Target, a family 25 glycosyl transferase from Pseudomonadota: MGFSIYYTAKRDTPLTPIESQRIDAIAQSFDVIADIERYAHTGKGLNWESFTRYEASRLTGAGVFSGATALPDNKPFAMHKGARHWIGCLNRIHREVLADAKWSVQIEDDALLWDDKHGWHDNASSGLAALWLGCLLSSRFRLFTRSA

Starting design, a 94-residue minibinder: MVESKQLAKKRWESNGVEVVFLLYRRNGELRVLVRAGDPFNAKYEIFKIKNEEDIEKLIEKKDELIKEYEDKGYDVEELKENAREIIEKVRKLV

Folding the sequences together gives this model.
Amino acid sequence: MGFSIYYTAKRDTPLTPIESQRIDAIAQSFDVIADIERYAHTGKGLNWESFTRYEASRLTGAGVFSGATALPDNKPFAMHKGARHWIGCLNRIHREVLADAKWSVQIEDDALLWDDKHGWHDNASSGLAALWLGCLLSSRFRLFTRSA
Amino acid sequence: MVESKQLAKKRWESNGVEVVFLLYRRNGELRVLVRAGDPFNAKYEIFKIKNEEDIEKLIEKKDELIKEYEDKGYDVEELKENAREIIEKVRKLV
Repeated sequence: MGFSIYYTAKRDTPLTPIESQRIDAIAQSFDVIADIERYAHTGKGLNWESFTRYEASRLTGAGVFSGATALPDNKPFAMHKGARHWIGCLNRIHREVLADAKWSVQIEDDALLWDDKHGWHDNASSGLAALWLGCLLSSRFRLFTRSA
Repeated sequence: MVESKQLAKKRWESNGVEVVFLLYRRNGELRVLVRAGDPFNAKYEIFKIKNEEDIEKLIEKKDELIKEYEDKGYDVEELKENAREIIEKVRKLV
């Protein structure tokens, strides 16, 4: 089973249409569809998944934004590259749209911390360093590595 | 320059296999990507949708996948619903 990044933002007020459109615009700027098609056609590159934003009917409680997106895992450092990419997306959504929300962001069971200067990050003992090391040592990497 | 826009994504997962439908536009063309199987060795197929004949090809593929997993003993009810929703959205956009 692969690794995913999970995100939820909660607040007492629903998203306005403008806020919802801004979230979609930010996610669109991190779009990976071209990379997905390249991988589908050629097997080259990372095995990206598209960004997931759950529909309003799936949100619970005070949740106004939530989703989960699988990280690429078919090459050395793929999970790290995927995590950096989607963390960048989530940093912008936090800063530009939902700074007033209570957030939860995690890679599997490892919660990320918010810092105003650096965005979402792990602490020194977190699983992000182990995530990319695990990718290098994983049988999944050996299974998906093309022979030279 | 290539322009892409995601329109919908539906995922079904059961017992180590998955089926994902991704509905999107690429350079103005409506497309559905279908990814199926073991995540480590998934098979991909991309359907370019311009008319009802193209929708019929997508329907044939989803019926094939539903039949395959149903025959293997998977609970395919969410997969059926996901496919129905994607096809409904495709028809509104064609």

The binder lays its four-stranded sheet against a helical stretch of the target, including I33, E37 and H41, and the following loop, including E49, S50, T52 and E55. The site is acidic, with hydrophobic side chains along the helix. All structures and outcomes here are computed predictions, and no binding has been measured. Each step edits the current lead, initially the starting design, and is compared with it.

Step 1 combines R31H and F40D. Binder R31 forms a salt bridge with target E37, while F40, in a loop, has no steady partner. The variant ranks about the same and is not kept. H31 only grazes E37, and D40 pairs with target R146 but sits near the like charge of target D73. Binder R11 and E13 also lose contacts, so gains and losses may cancel.

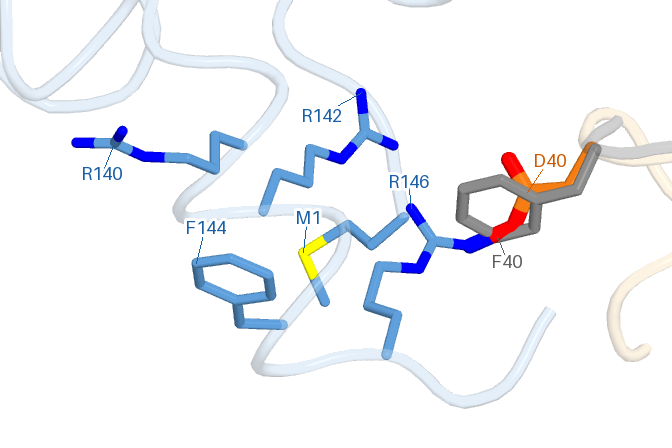
F40D near target R140, R142, F144 and R146, with the old side chain gray, the new one orange and target residues blue. These views use one predicted model apiece and draw its polar contacts as dashes; the description keeps to bonds found in a majority of the models.

Step 2 pairs N41W, at a loop position with no lasting contact, with I46R on strand 4, where the isoleucine rests against target E37 and H41. Predicted binding is far weaker. The binder can no longer be placed reliably, so there are no new contacts to read. Losing the isoleucine's packing is a plausible cause, but so is adding the bulky tryptophan.

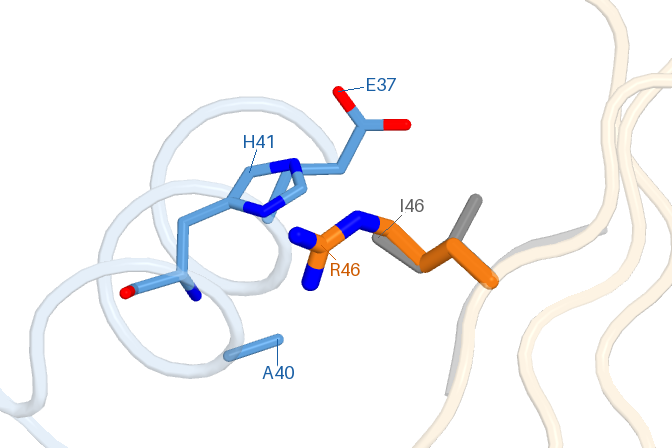
I46R laid onto the earlier design's pose, with target E37, A40 and H41.

Step 3 is R35N on strand 3, replacing an arginine that lies against target E49 and pairs with its charge. It ranks worse. N35 makes no steady contact, and binder E13 leaves target M1. Asparagine is neutral and probably too short to reach the glutamate.

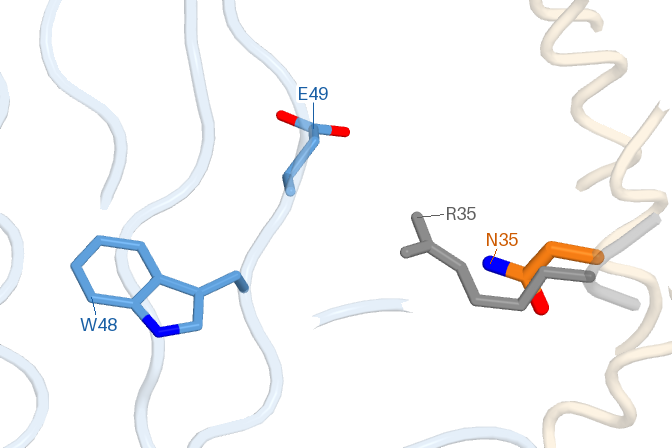
R35N beside target W48 and E49.

Step 4 makes E13D on strand 1 and L22Y on strand 2, where the original residues touch target M1 and S50, respectively. The pair comes out far behind in the prediction. D13 has no steady partner, while Y22 meets target I33 and I36 and hydrogen bonds to E49. Binder L33 gains a contact, but S4, Q6 and R26 all give some up. The larger ring may shift how the sheet sits, though the two edits cannot be separated.

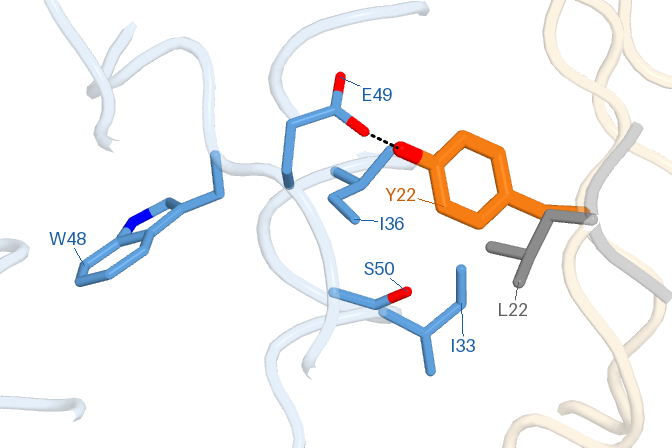
L22Y among target I33, I36, W48, E49 and S50.

Step 5 tries K9R on strand 1. The lysine forms a salt bridge with target E49 and hydrogen bonds to T52 and the backbone of S50. The edit is predicted to impair binding. R9 keeps E49 and T52 but drops the backbone bond, and binder R11 and E13 lose contacts. With the charge unchanged, the likely problem is the fit of arginine's broad tip against the loop.

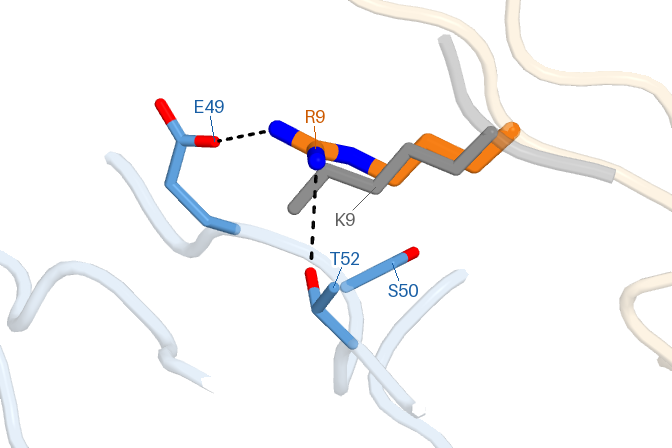
K9R with target E49, S50 and T52.

Step 6 makes the same swap next door, K10R, where the lysine pairs with target E55. Predicted binding is essentially unchanged, and the starting design stays the current lead. R10 keeps the salt bridge, although binder K89 loses its own to E55. Either positive side chain seems to serve here.

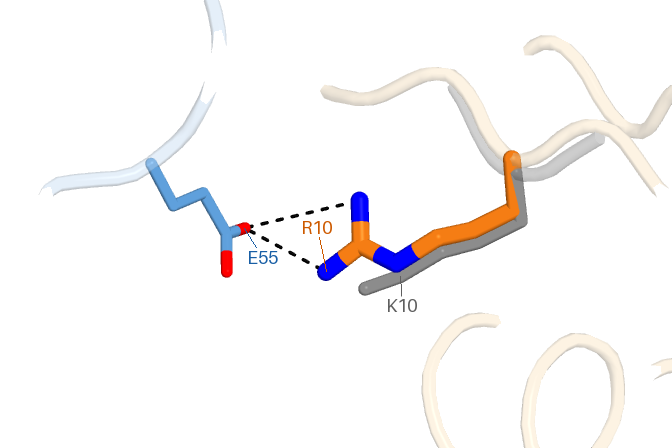
K10R next to target E55.

Step 7 combines R11M and L22S. Binder R11, on strand 1, pairs with target E49, and L22 sits against target S50. The variant ranks far worse, and its position on the target becomes uncertain. It gives up a charge and a hydrophobic side chain together, and either loss could contribute.

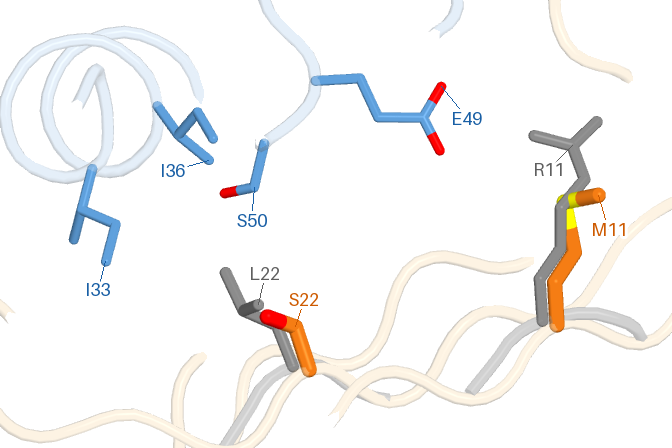
L22S and R11M with target I33, I36, E49 and S50.

Step 8 is V20I on strand 2, where the valine has no steady hold on the target. Predicted binding is stronger, and this variant becomes the current lead. I20 now rests against target E49, while binder E13 loses its contact with target M1. The extra carbon probably closes a small gap while keeping the beta-branched shape that suits a strand.

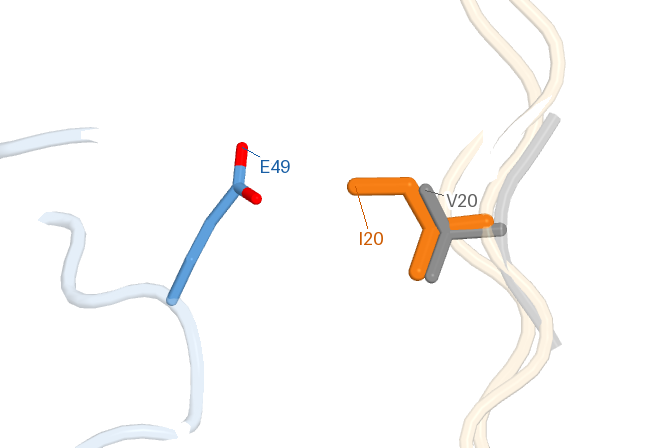
V20I beside target E49.

Step 9, with I20 carried forward, adds R31Q and K89R. Binder R31 on strand 3 pairs with target E37, and K89 on helix 2 with target E55. This is expected to be a weaker binder. R89 keeps its salt bridge, but Q31 hardly reaches E37. That loss is an incomplete explanation, since step 1 loses the same bridge without a net cost, albeit alongside a different edit.

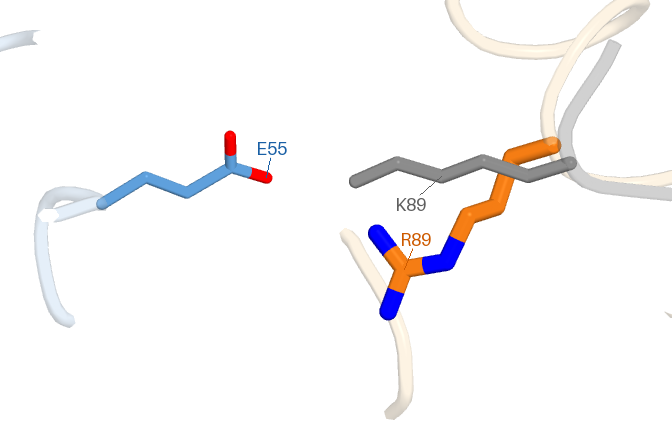
K89R near target E55.

Step 10 makes S4K and K9N. Binder S4, on strand 1, touches target I33 and hydrogen bonds through its backbone to Q28, while K9 engages target E49, S50 and T52. The result is roughly level with the current lead and is not kept. K4 pairs with target D24, and binder E3 and K5 take over the backbone bonding to Q28. N9 keeps the bonds to T52 and the S50 backbone, but the salt bridges from positions 9 and 10 go. Those hydrogen bonds may matter more than the charge, or K4 may be compensating.

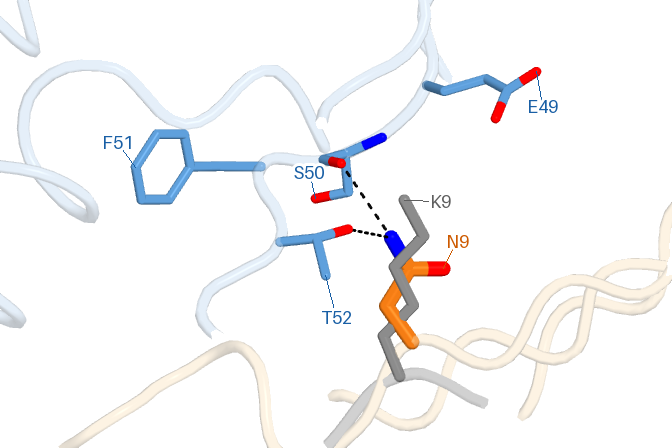
K9N against target E49, S50, F51 and T52.

Step 11 is R11F, replacing an arginine that pairs with target E49. The ranking hardly moves, and the current lead stays. F11 finds no steady partner, while binder I46 regains contact with target H41. This salt bridge looks dispensable, perhaps because binder K9 and R35 also pair with E49.

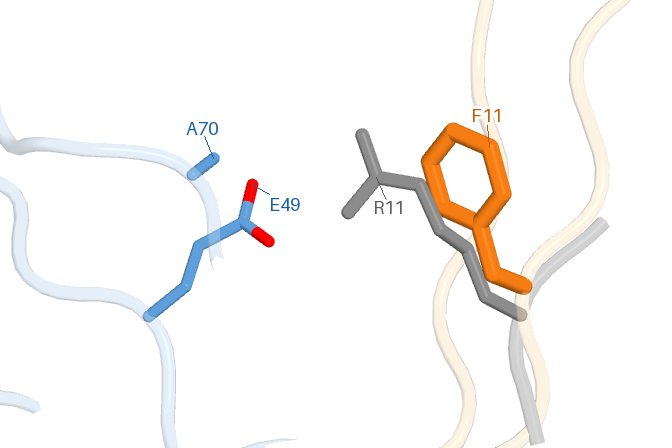
R11F with target E49 and A70.

Step 12 combines Y24F and I46K. Binder Y24, on strand 2, lies across target I33 and E37 and hydrogen bonds to E37, which I46 also touches. Predicted binding is much weaker, with no dependable arrangement of the complex. The missing hydroxyl, the loss of isoleucine's shape, or both could be responsible.

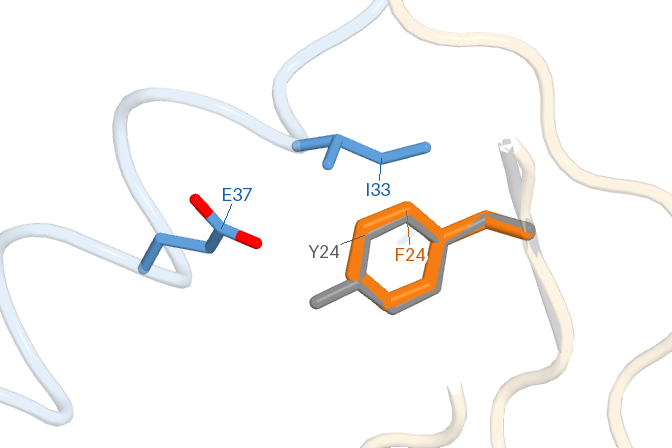
Y24F laid onto the earlier design's pose, with target I33 and E37.

Step 13 is Y24D alone, changing the same tyrosine that covers target I33 and E37. It ranks far worse, and again the binder cannot be placed with confidence. Aspartate removes the ring and would put a negative charge near E37, so lost packing and repulsion are both likely.

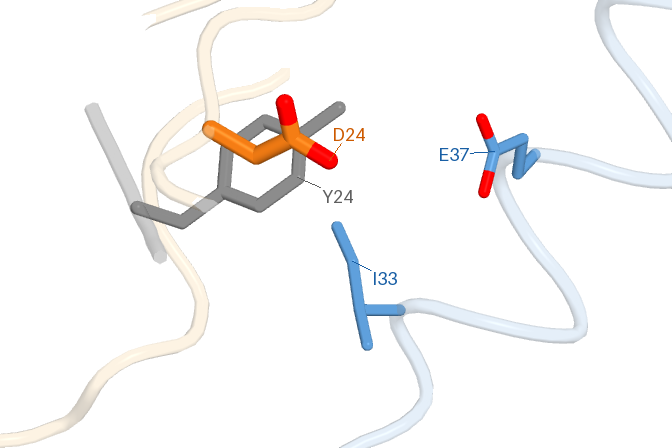
Y24D with target I33 and E37.

Step 14 is K9D, reversing the charge of the lysine that engages target E49, T52 and the S50 backbone. It comes out behind in the prediction. D9 hydrogen bonds to S50 and T52, but the backbone bond and salt bridge are gone. Binder R26 and K89 also lose contacts, while I46 picks up target H41. Repulsion from E49 may contribute, though what K9D shares with K9R, and the K9N variant avoids, is loss of the backbone bond.

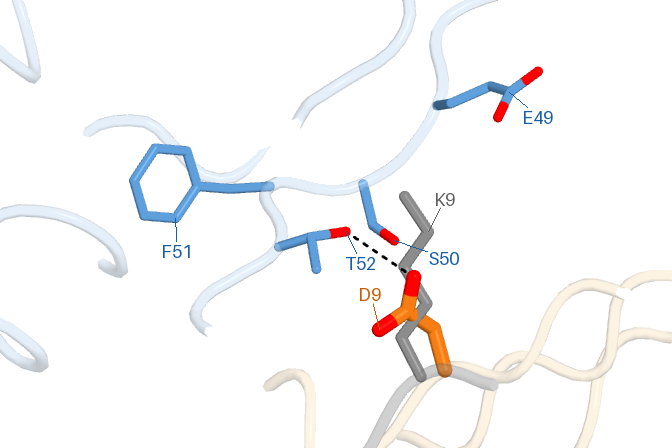
K9D facing target E49, S50, F51 and T52.

Step 15 tries S4T, where the serine contacts target Q28 and I33. It makes no appreciable difference to predicted binding and is not carried forward. T4 keeps both contacts and adds a hydrogen bond to target D31, while binder L22 reaches target I33 and I46 reaches H41. The contacts do not explain why these additions bring no gain.

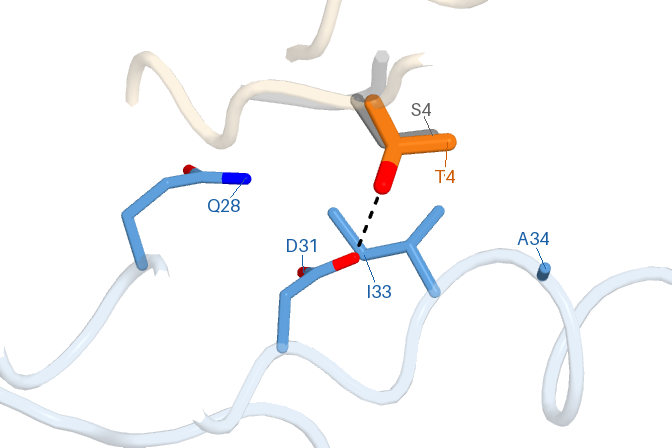
S4T among target Q28, D31, I33 and A34.

Step 16 pairs R11K with F40S. Binder R11 forms a salt bridge with target E49, and F40 only brushes target D73. The variant ranks better and becomes the current lead. K11 keeps the bridge and also lies against E49, as K9 now does, and binder K5 meets target Q28. S40 has no steady contact. Closer packing around E49 may help, as may removing a largely idle hydrophobic ring from the loop, but neither edit is tested alone.

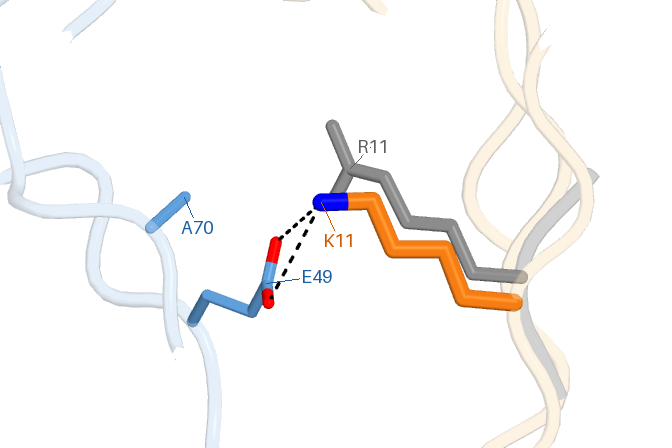
R11K with target E49 and A70.

Step 17 is I46V, trimming a carbon from the isoleucine that rests on target E37. It is predicted to impair binding severely and is not kept. V46 has no steady target contact, which suggests that isoleucine's reach matters, though the drop is large for so small a change in contacts.

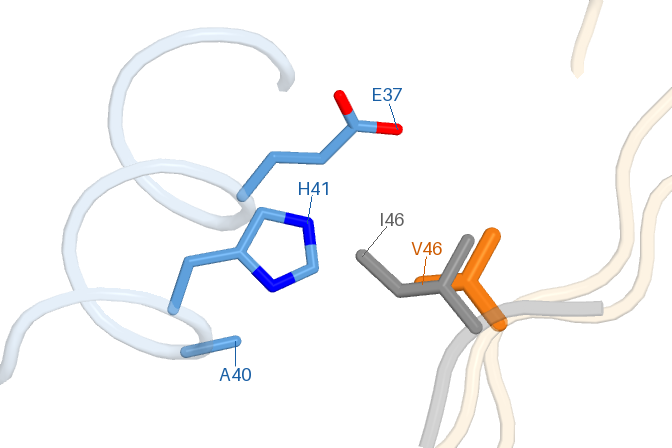
I46V near target E37, A40 and H41.

The best design overall comes from step 16 and carries R11K, V20I and F40S. It ranks far better than the start, and its interface is predicted with confidence.

Final sequence: MVESKQLAKKKWESNGVEVIFLLYRRNGELRVLVRAGDPSNAKYEIFKIKNEEDIEKLIEKKDELIKEYEDKGYDVEELKENAREIIEKVRKLV

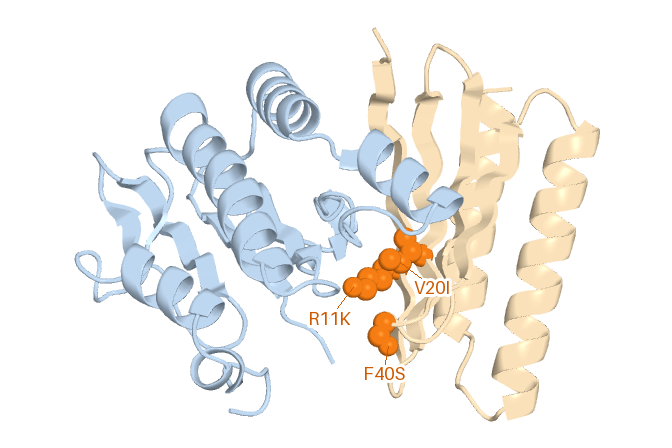
The final complex, with the target pale blue, the binder pale orange and the side chains changed by R11K, V20I and F40S as orange spheres.

At the target's loop, the predictions favor surrounding E49 with positive charge and close packing: a long basic side chain at binder position 35, isoleucine at 20, and lysines at 9 and 11. Position 9 appears to need a side chain that can bond to the backbone of target S50. Position 11 is more tolerant, and its lysine is favored in combination with serine at 40. Opposite target E55, binder position 10 accepts lysine or arginine.

Along the target's helix, the predictions favor keeping binder Y24 and I46 against target E37, with R26 and R31 supplying opposite charge and L22 retained between the helix and the loop. They disfavor aspartate at binder positions 9 and 24 and shorter side chains at 35 and 46. Variants with tyrosine or serine at 22, or a positive residue at 46, also fall far behind, though each carries a second edit. Even on this acidic site, side-chain fit appears to matter as much as charge.